# Nanobody substitutions against the ATP synthase epsilon chain

The target was the ATP synthase epsilon chain from unclassified Candidatus Pelagibacter.

Target sequence: MEVNIVAPDKIVFSEKNAKLVTLPGMEGNLGIMDKHTPIITFLRPGLIKIEGEINNSFFVTGGVIDFQDDKLNILTDLVFNTNEINSDVVNKLKSEAEEKLKNDNLSDKDIFISNTLINEIENLNFK

Starting nanobody, numbered sequentially: EVQLVESGGGVVQPGGSLRLSCVASRIDVSTSVMAWYRQTPGNQRDWLATIRGDIWLKYADSVKGRFTVSRDNAKNTVYLQMNSLRPEDTALYYCRDYLDDYWGQGTLVTVSS

Computed backbone of the complex, before any changes:
């Protein structure tokens, strides 16, 4: 299947021959393969694993997936290849999420997403 | 083959408004990732906005609050509503099927007194 990771202004990653993509779904990890039924759903912060001839792993801060016609489009504001994550990236993301949590006007969803981001980025950095 | 046809460009005074249309054929706008760009002579195309259905809509900071993207699925059309236009908004405006990399011919917008 084809897999694209898409920021608003650029395509971050593209692969035409992925075998399995594991995604951080809101209700648990979700696996997408060829011939999977069409799906549109939201992502929590977490890891994306793309398995094929070469395996790739990305961290996303949230987003939307769109799977149709054996094409998986991962729409996200912010994504990192895990090979490029360092302590500066971890500290920046953690600080931004913690600063966002100081806002008393956050919705329950925003609180969940921000806390999930902190937990997931900390686990990635120390594993 | 995918075809995208922009229209609605023209000459408008500063502070004015225009609505651009992008009529698509051989793709379904309701399930596509569509984008608007603009280009001035001698420069690269600048990203303005990206839309995927009702679930993902993003704007460049330079147009946020002034430009609005919408769609009409029955007409297979994406719109760019441009308000509070400025002389620096003068450009050739393109729509794009973002992932399949199809572009329209562009429609010219001139903001001049």
């Amino acid at each position: 299947m084809e897999v694209n990771i898409v920021a608003p202004d650029k395509i971050v990653f593209s692969e035409k021959n992925a075998k399995l993509v594991t995604l951080p779904g809101m209700e648990g990890n979700l696996g997408i393969m060829d011939k999977h039924t069409p799906i549109i759903t939201f992502l929590r912060p977490g890891l994306i694993k793309i398995e094929g001839e070469i395996n790739n792993s990305f961290f996303v801060t949230g987003g939307v997936i769109d799977f149709q016609d054996d094409k998986l489009n991962i729409l996200t504001d912010l994504v990192f290849n895990t090979n490029e994550i360092n302590s500066d990236v971890v500290n920046k993301l953690k600080s931004e999420a913690e600063e966002k949590l100081k806002n008393d006007n956050l919705s329950d969803k925003d609180i969940f997403i921000s806390n999930t981001l902190i937990n997931e980025i900390e686990n990635l950095n120390f594993k | 083959e995918v075809q995208l046809v922009e229209s609605g460009g023209g000459v408008v005074q500063p502070g004015g408004s225009l609505r651009l249309s992008c009529v698509a054929s051989r793709i379904d706008v309701s399930t596509s990732v569509m984008a608007w760009y603009r280009q001035t002579p001698g420069n690269q195309r600048d990203w303005l906005a990206t839309i995927r259905g009702d679930i993902w809509l993003k704007y460049a900071d330079s147009v946020k609050g002034r430009f609005t993207v919408s769609r009409d699925n029955a007409k297979n059309t994406v719109y760019l509503q441009m308000n509070s236009l400025r002389p620096e908004d003068t450009a050739l405006y393109y729509c794009r099927d973002y992932l399949d990399d199809y572009w329209g011919q562009g429609t010219l917008v001139t903001v001049s007194s």

All structures and binding outcomes were predicted from models of the target–binder complex, not measured.

## Round 1

Binder arginine 52 was changed to leucine and tyrosine 98 to aspartate. Arg52, in CDR2, had formed a salt bridge with target Asp66 and packed against Leu75. Tyr98, in CDR3, had contacted target Val6, Asp9 and Lys10 and hydrogen-bonded to the backbone of Ala7, Pro8 and Lys10.

The variant was far inferior to the parent by the score and could not be placed reliably. Leucine cannot form a salt bridge, and the new aspartate may have been repelled by target Asp9.

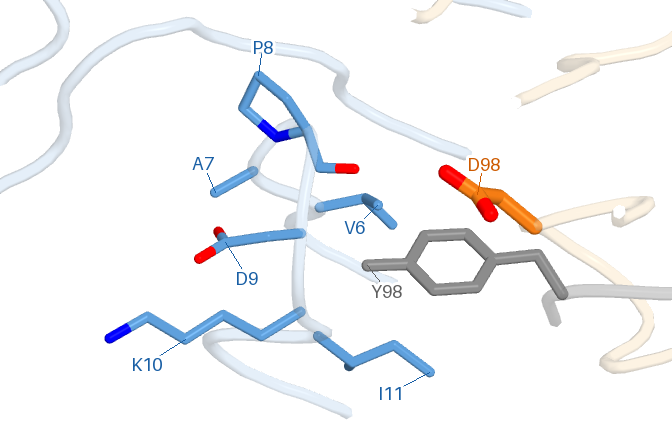
Tyrosine 98 to aspartate beside target Val6 through Ile11, with the old side chain gray, the new one orange and the target blue. Only one of the repeated predictions is pictured each time, with dashes for its possible hydrogen bonds; the discussion ignores those that don't recur across predictions.

## Round 2

Binder arginine 52, the partner of target Asp66, was changed to histidine, and tryptophan 56 to isoleucine. Trp56, in CDR2, had covered target Val6, Ala7, Pro8, Leu75 and Thr76.

By the score, this pair was greatly inferior, leaving the binding mode uncertain. A shorter, mostly neutral histidine probably paired poorly with Asp66, while isoleucine offered less nonpolar surface.

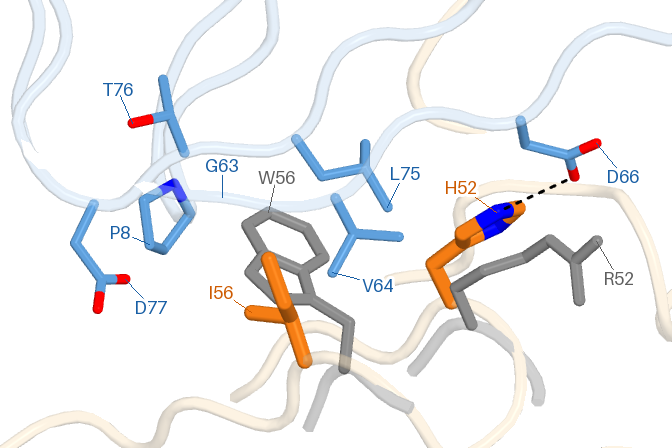
Tryptophan 56 to isoleucine and arginine 52 to histidine, near target Pro8, Asp66 and Leu75.

## Round 3

The binder's CDR3 received tyrosine 98 to lysine and aspartate 100 to isoleucine. Tyr98 had lain along target Val6 through Lys10, whereas Asp100 had only grazed Lys71.

The score ranked the variant far inferior, and no dependable complex emerged. A positive charge may have been poorly suited to the surroundings of target Val6 and Lys10.

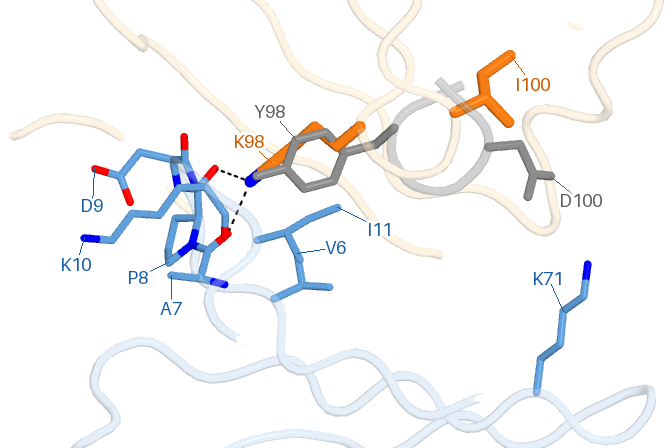
Tyrosine 98 to lysine and aspartate 100 to isoleucine, near target Val6 through Ile11 and Lys71.

## Round 4

Binder threonine 50, a CDR2 residue hydrogen-bonded to the backbone of target Pro8, was changed to arginine. Aspartate 100, marginally touching target Lys71, was changed to glutamate.

The result was much inferior by the score, with no clear placement. Since glutamate kept the peripheral charge, crowding by arginine seemed the likelier cause.

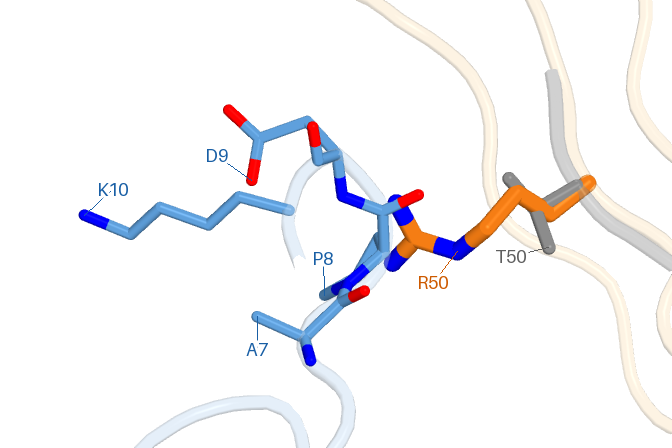
Threonine 50 to arginine, overlaid on the parent's pose beside target Ala7 through Lys10.

## Round 5

Binder arginine 52 to isoleucine was combined with tyrosine 98 to glutamine. The original residues had engaged target Asp66 and Leu75, and Val6 through Lys10, respectively.

This combination also proved far inferior by the score and lacked a credible pose. Losing the salt bridge, the nonpolar bulk at position 98, or both could explain it.

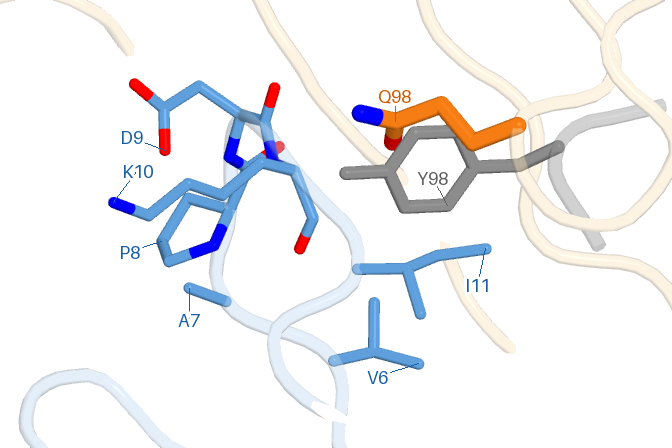
Tyrosine 98 to glutamine beside target Val6 through Ile11.

## Round 6

Binder threonine 31, packed against target Gln68 from CDR1, was changed to asparagine. Tryptophan 56, spanning target Val6 through Pro8, Leu75 and Thr76, was changed to phenylalanine.

The variant was comparable to the parent by the score and was not adopted. Asn31 only brushed Gln68, and binder Tyr98 lost its hydrogen bond to Pro8. Phe56 retained Pro8, Leu75 and Thr76, suggesting that a smaller aromatic ring could supply the essential packing.

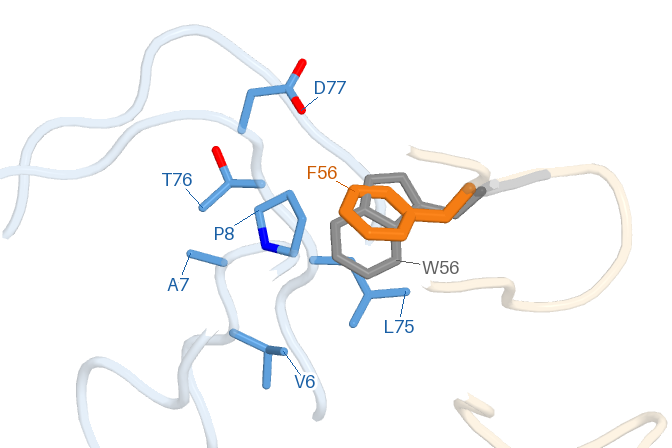
Tryptophan 56 to phenylalanine among target Val6, Pro8, Leu75 and Thr76.

## Round 7

Binder tyrosine 98 was changed to tryptophan and leucine 99 to alanine. Tyr98 had bordered target Val6 through Lys10, and Leu99 had rested on Ile11 and Asn73.

By the score the parent remained far superior, and the variant's position was unresolved. Tryptophan may have been too bulky, and alanine too short to replace leucine's packing.

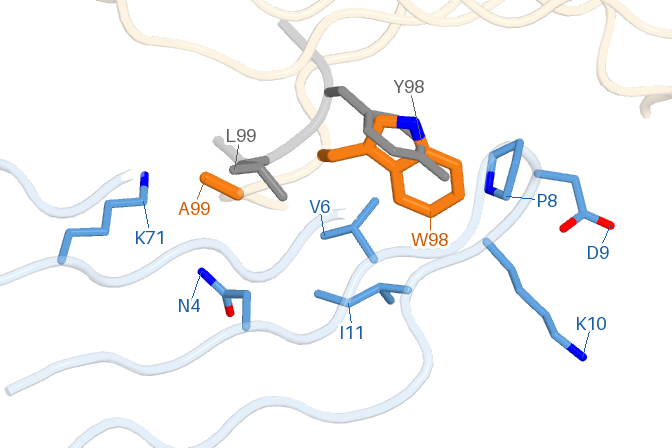
Tyrosine 98 to tryptophan and leucine 99 to alanine, near target Val6, Asp9 and Ile11.

## Round 8

The binder's CDR2 received threonine 50 to aspartate and lysine 58 to histidine. Thr50 had hydrogen-bonded to target Pro8, while Lys58 had packed against Pro8 and formed a salt bridge with Asp77.

The pair was markedly inferior by the score and gave no trustworthy arrangement. Charged aspartate cannot donate a hydrogen bond to a backbone carbonyl, and histidine probably weakened the attraction to Asp77.

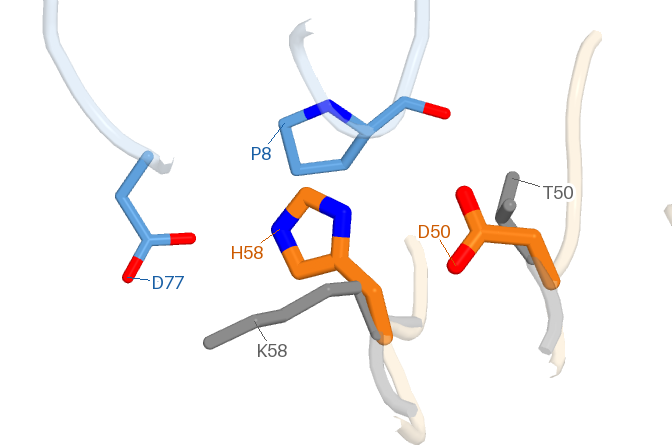
Lysine 58 to histidine and threonine 50 to aspartate, overlaid on the parent's pose near target Pro8 and Asp77.

## Round 9

Binder threonine 31, against target Gln68, was changed to valine. Leucine 99, against target Ile11 and Asn73, was changed to phenylalanine.

Superior by the score, this variant became the parent. Val31 scarcely reached Gln68, while Phe99 packed against target Asn4, Val6 and Asn73. Binder framework Tyr37 gained a hydrogen bond to the Asp9 backbone, although Tyr98 lost those to Ala7 and Lys10. The broad ring may have covered the target's strands better, but its effect was not isolated.

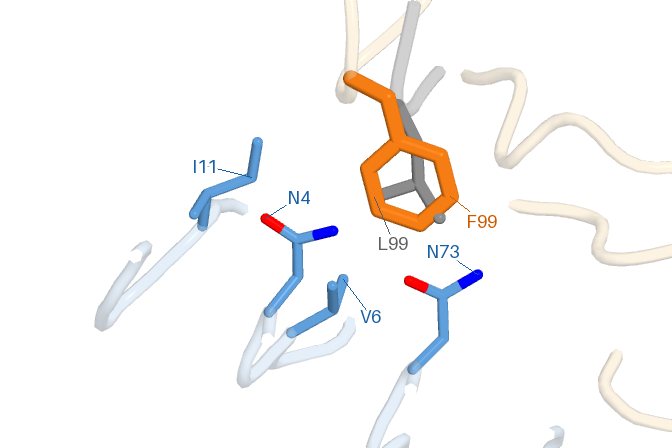
Leucine 99 to phenylalanine among target Asn4, Val6, Ile11 and Asn73.

## Round 10

Binder valine 33, a CDR1 residue lightly touching target Val6 and Leu75, was changed to tyrosine. Arginine 52, contacting target Asp66 and Leu75, was changed to lysine.

The score placed this variant as inferior. Tyr33 hydrogen-bonded to Asn73 and packed against Leu75, while Lys52 kept the salt bridge but lost Leu75. Binder Tyr98 regained its earlier backbone bonds, but Tyr37 released target Asp9 and Trp56 released Thr76. These losses may have outweighed the gains.

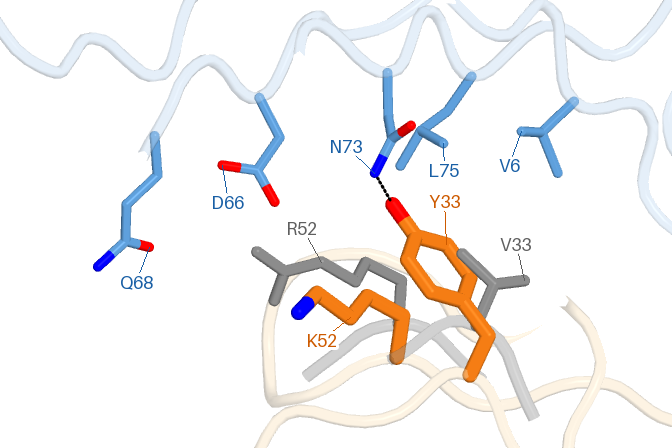
Valine 33 to tyrosine and arginine 52 to lysine, near target Asp66, Asn73 and Leu75.

## Round 11

Binder tyrosine 98 to proline accompanied phenylalanine 99 to tryptophan. Tyr98 had contacted target Val6, Pro8, Asp9 and Ile11, and Phe99 had covered Asn4, Val6 and Asn73.

The outcome was far inferior by the score, without a well-defined complex. Proline may have distorted CDR3, or tryptophan overfilled the site.

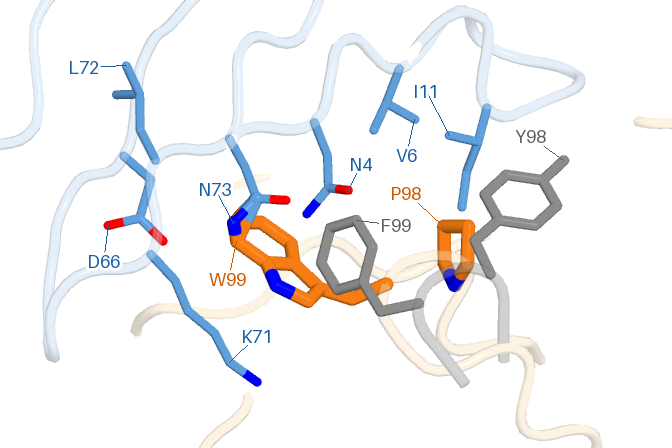
Phenylalanine 99 to tryptophan and tyrosine 98 to proline, near target Asn4, Val6, Ile11 and Asn73.

## Round 12

Binder threonine 50, bonded to target Pro8, was changed to isoleucine, and arginine 52, paired with target Asp66, to leucine.

Greatly inferior by the score, the variant had no reliable orientation. Neither hydrocarbon side chain could reproduce the polar interaction it replaced, which probably explained the decline.

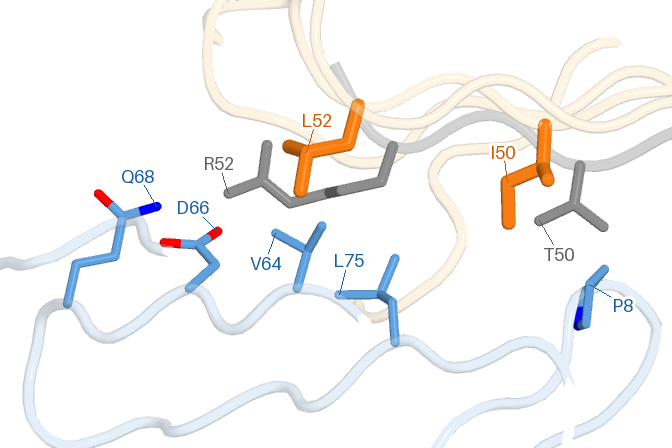
Arginine 52 to leucine and threonine 50 to isoleucine, near target Pro8, Asp66 and Leu75.

## Round 13

Binder threonine 50 was changed to tyrosine and tyrosine 98 to alanine. Both had hydrogen-bonded to the backbone of target Pro8, and Tyr98 had also packed against Val6, Asp9 and Ile11.

The score again showed a much inferior design, whose placement was uncertain. A ring may not have fitted at position 50, and alanine may have left a gap.

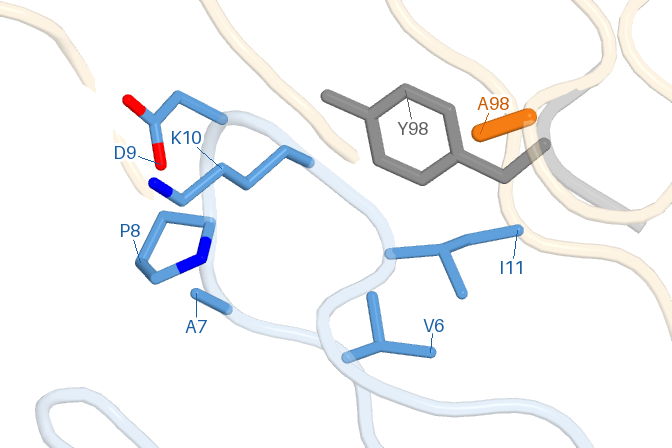
Tyrosine 98 to alanine, overlaid on the parent's pose beside target Val6 through Ile11.

## Round 14

Binder isoleucine 55, a CDR2 residue skimming target Ile40 and Val64, was changed to valine. Phenylalanine 99, on target Asn4, Val6 and Asn73, was changed to tyrosine.

This variant was inferior by the score. Val55 packed against Ile40 and Val64, while Tyr99 hydrogen-bonded to Asn73 but lost Asn4 and Val6. The hydroxyl may have drawn the ring away from more useful packing.

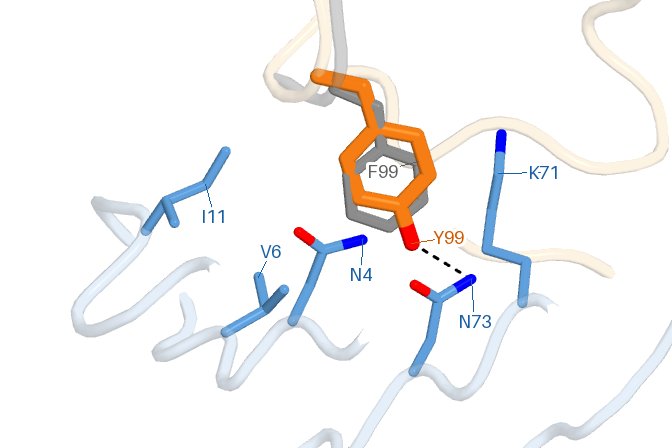
Phenylalanine 99 to tyrosine near target Asn4, Val6 and Asn73.

## Round 15

Binder valine 33 was changed to isoleucine and tyrosine 98 to leucine. Val33 had grazed target Val6 and Leu75, while Tyr98 had packed against Val6, Asp9 and Ile11 and hydrogen-bonded to Pro8.

The pair was superior by the score and was carried into the new parent. Ile33 packed against Val6, Leu98 only lightly touched Val6 through Ile11, and binder Phe99 gained target Ile11 and Lys71. Tyrosine's hydrogen bond was therefore dispensable here, perhaps because neighboring nonpolar packing compensated.

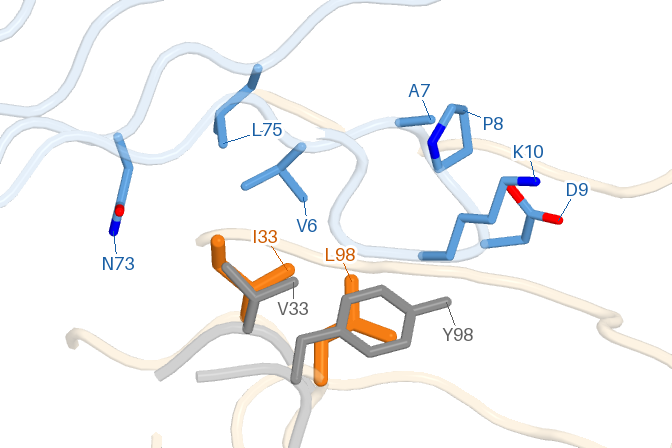
Tyrosine 98 to leucine and valine 33 to isoleucine, near target Val6 through Lys10 and Leu75.

## Round 16

Binder lysine 58, contacting target Pro8 and Asp77, was changed to leucine. Leucine 98, loosely bordering target Val6 through Ile11, was changed to valine.

By the score the variant was far inferior, and no convincing pose was found. Loss of the Asp77 salt bridge was a plausible cause, although the shorter valine could have contributed.

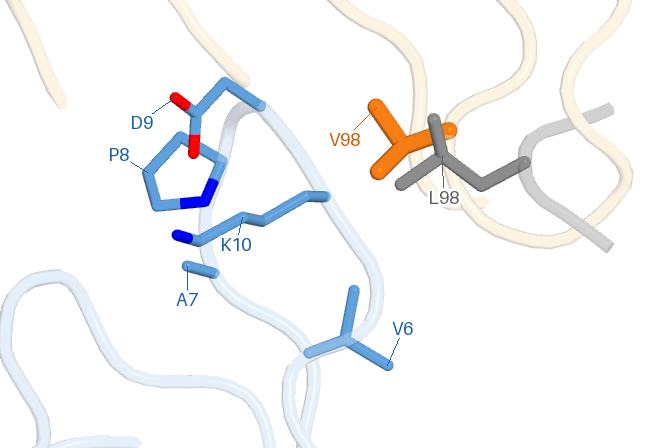
Leucine 98 to valine beside target Val6 through Lys10.

## Round 17

Binder valine 31, just touching target Gln68, was returned to threonine. Threonine 50, hydrogen-bonded to target Pro8, was changed to isoleucine.

The parent was far superior by the score and was retained. In a shifted pose, Thr31 grazed Asp66 and Gln68, and Ile50 packed against Pro8 without a hydrogen bond. Binder Ile33 lost target Val6, and Tyr37 its bond to Asp9. Because Thr31 had been tolerated earlier, the missing hydroxyl at position 50 was the likelier cause.

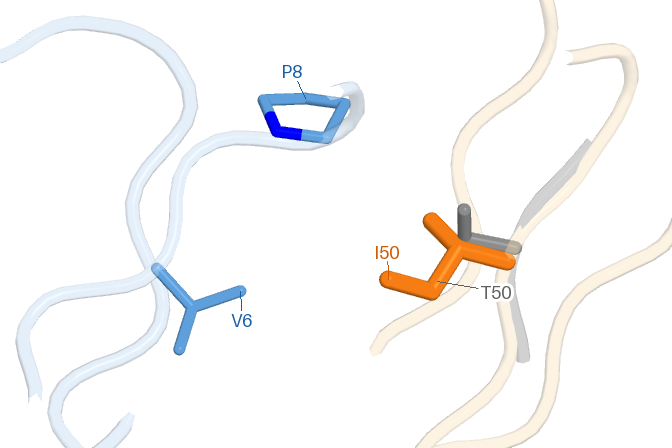
Threonine 50 to isoleucine near target Val6 and Pro8.

## Final design and target preferences

The best design came from round 15 and carried Val31, Ile33, Leu98 and Phe99. It was far superior to the start by the score, with a moderately confident predicted interface.

Final sequence: EVQLVESGGGVVQPGGSLRLSCVASRIDVSVSIMAWYRQTPGNQRDWLATIRGDIWLKYADSVKGRFTVSRDNAKNTVYLQMNSLRPEDTALYYCRDLFDDYWGQGTLVTVSS

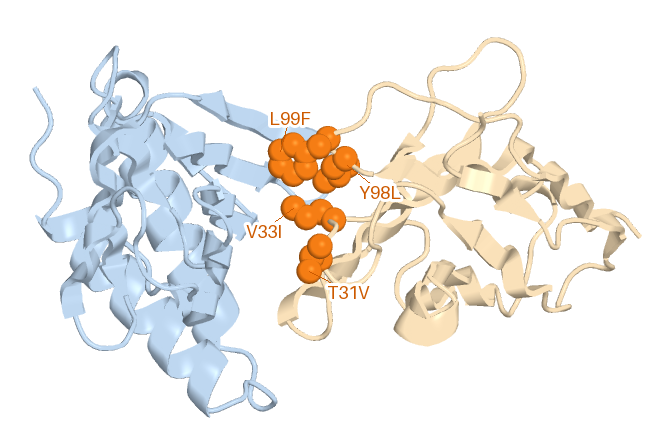
The final complex, with the target pale blue, the binder pale orange and substituted side chains as orange spheres.

Substitutions were always paired, so individual preferences remained inferences. The predictions favored engaging the backbone of the target's Pro8–Asp9 loop through binder Tyr37, Trp47 and the small, hydroxyl-bearing Thr50. They also favored binder Arg52 and Lys58 opposite target Asp66 and Asp77, and an aromatic residue at 56 over Pro8 and Leu75. Nonpolar binder residues suited the strands: Ile33 on Val6, Ile55 on Ile40 and Val64, and Phe99 on Asn4, Ile11, Lys71 and Asn73, with Leu98 alongside.

The predictions disfavored variants that replaced Thr50, removed either positive charge, put tyrosine at 33 or 99, or placed anything tested other than leucine or tyrosine at 98.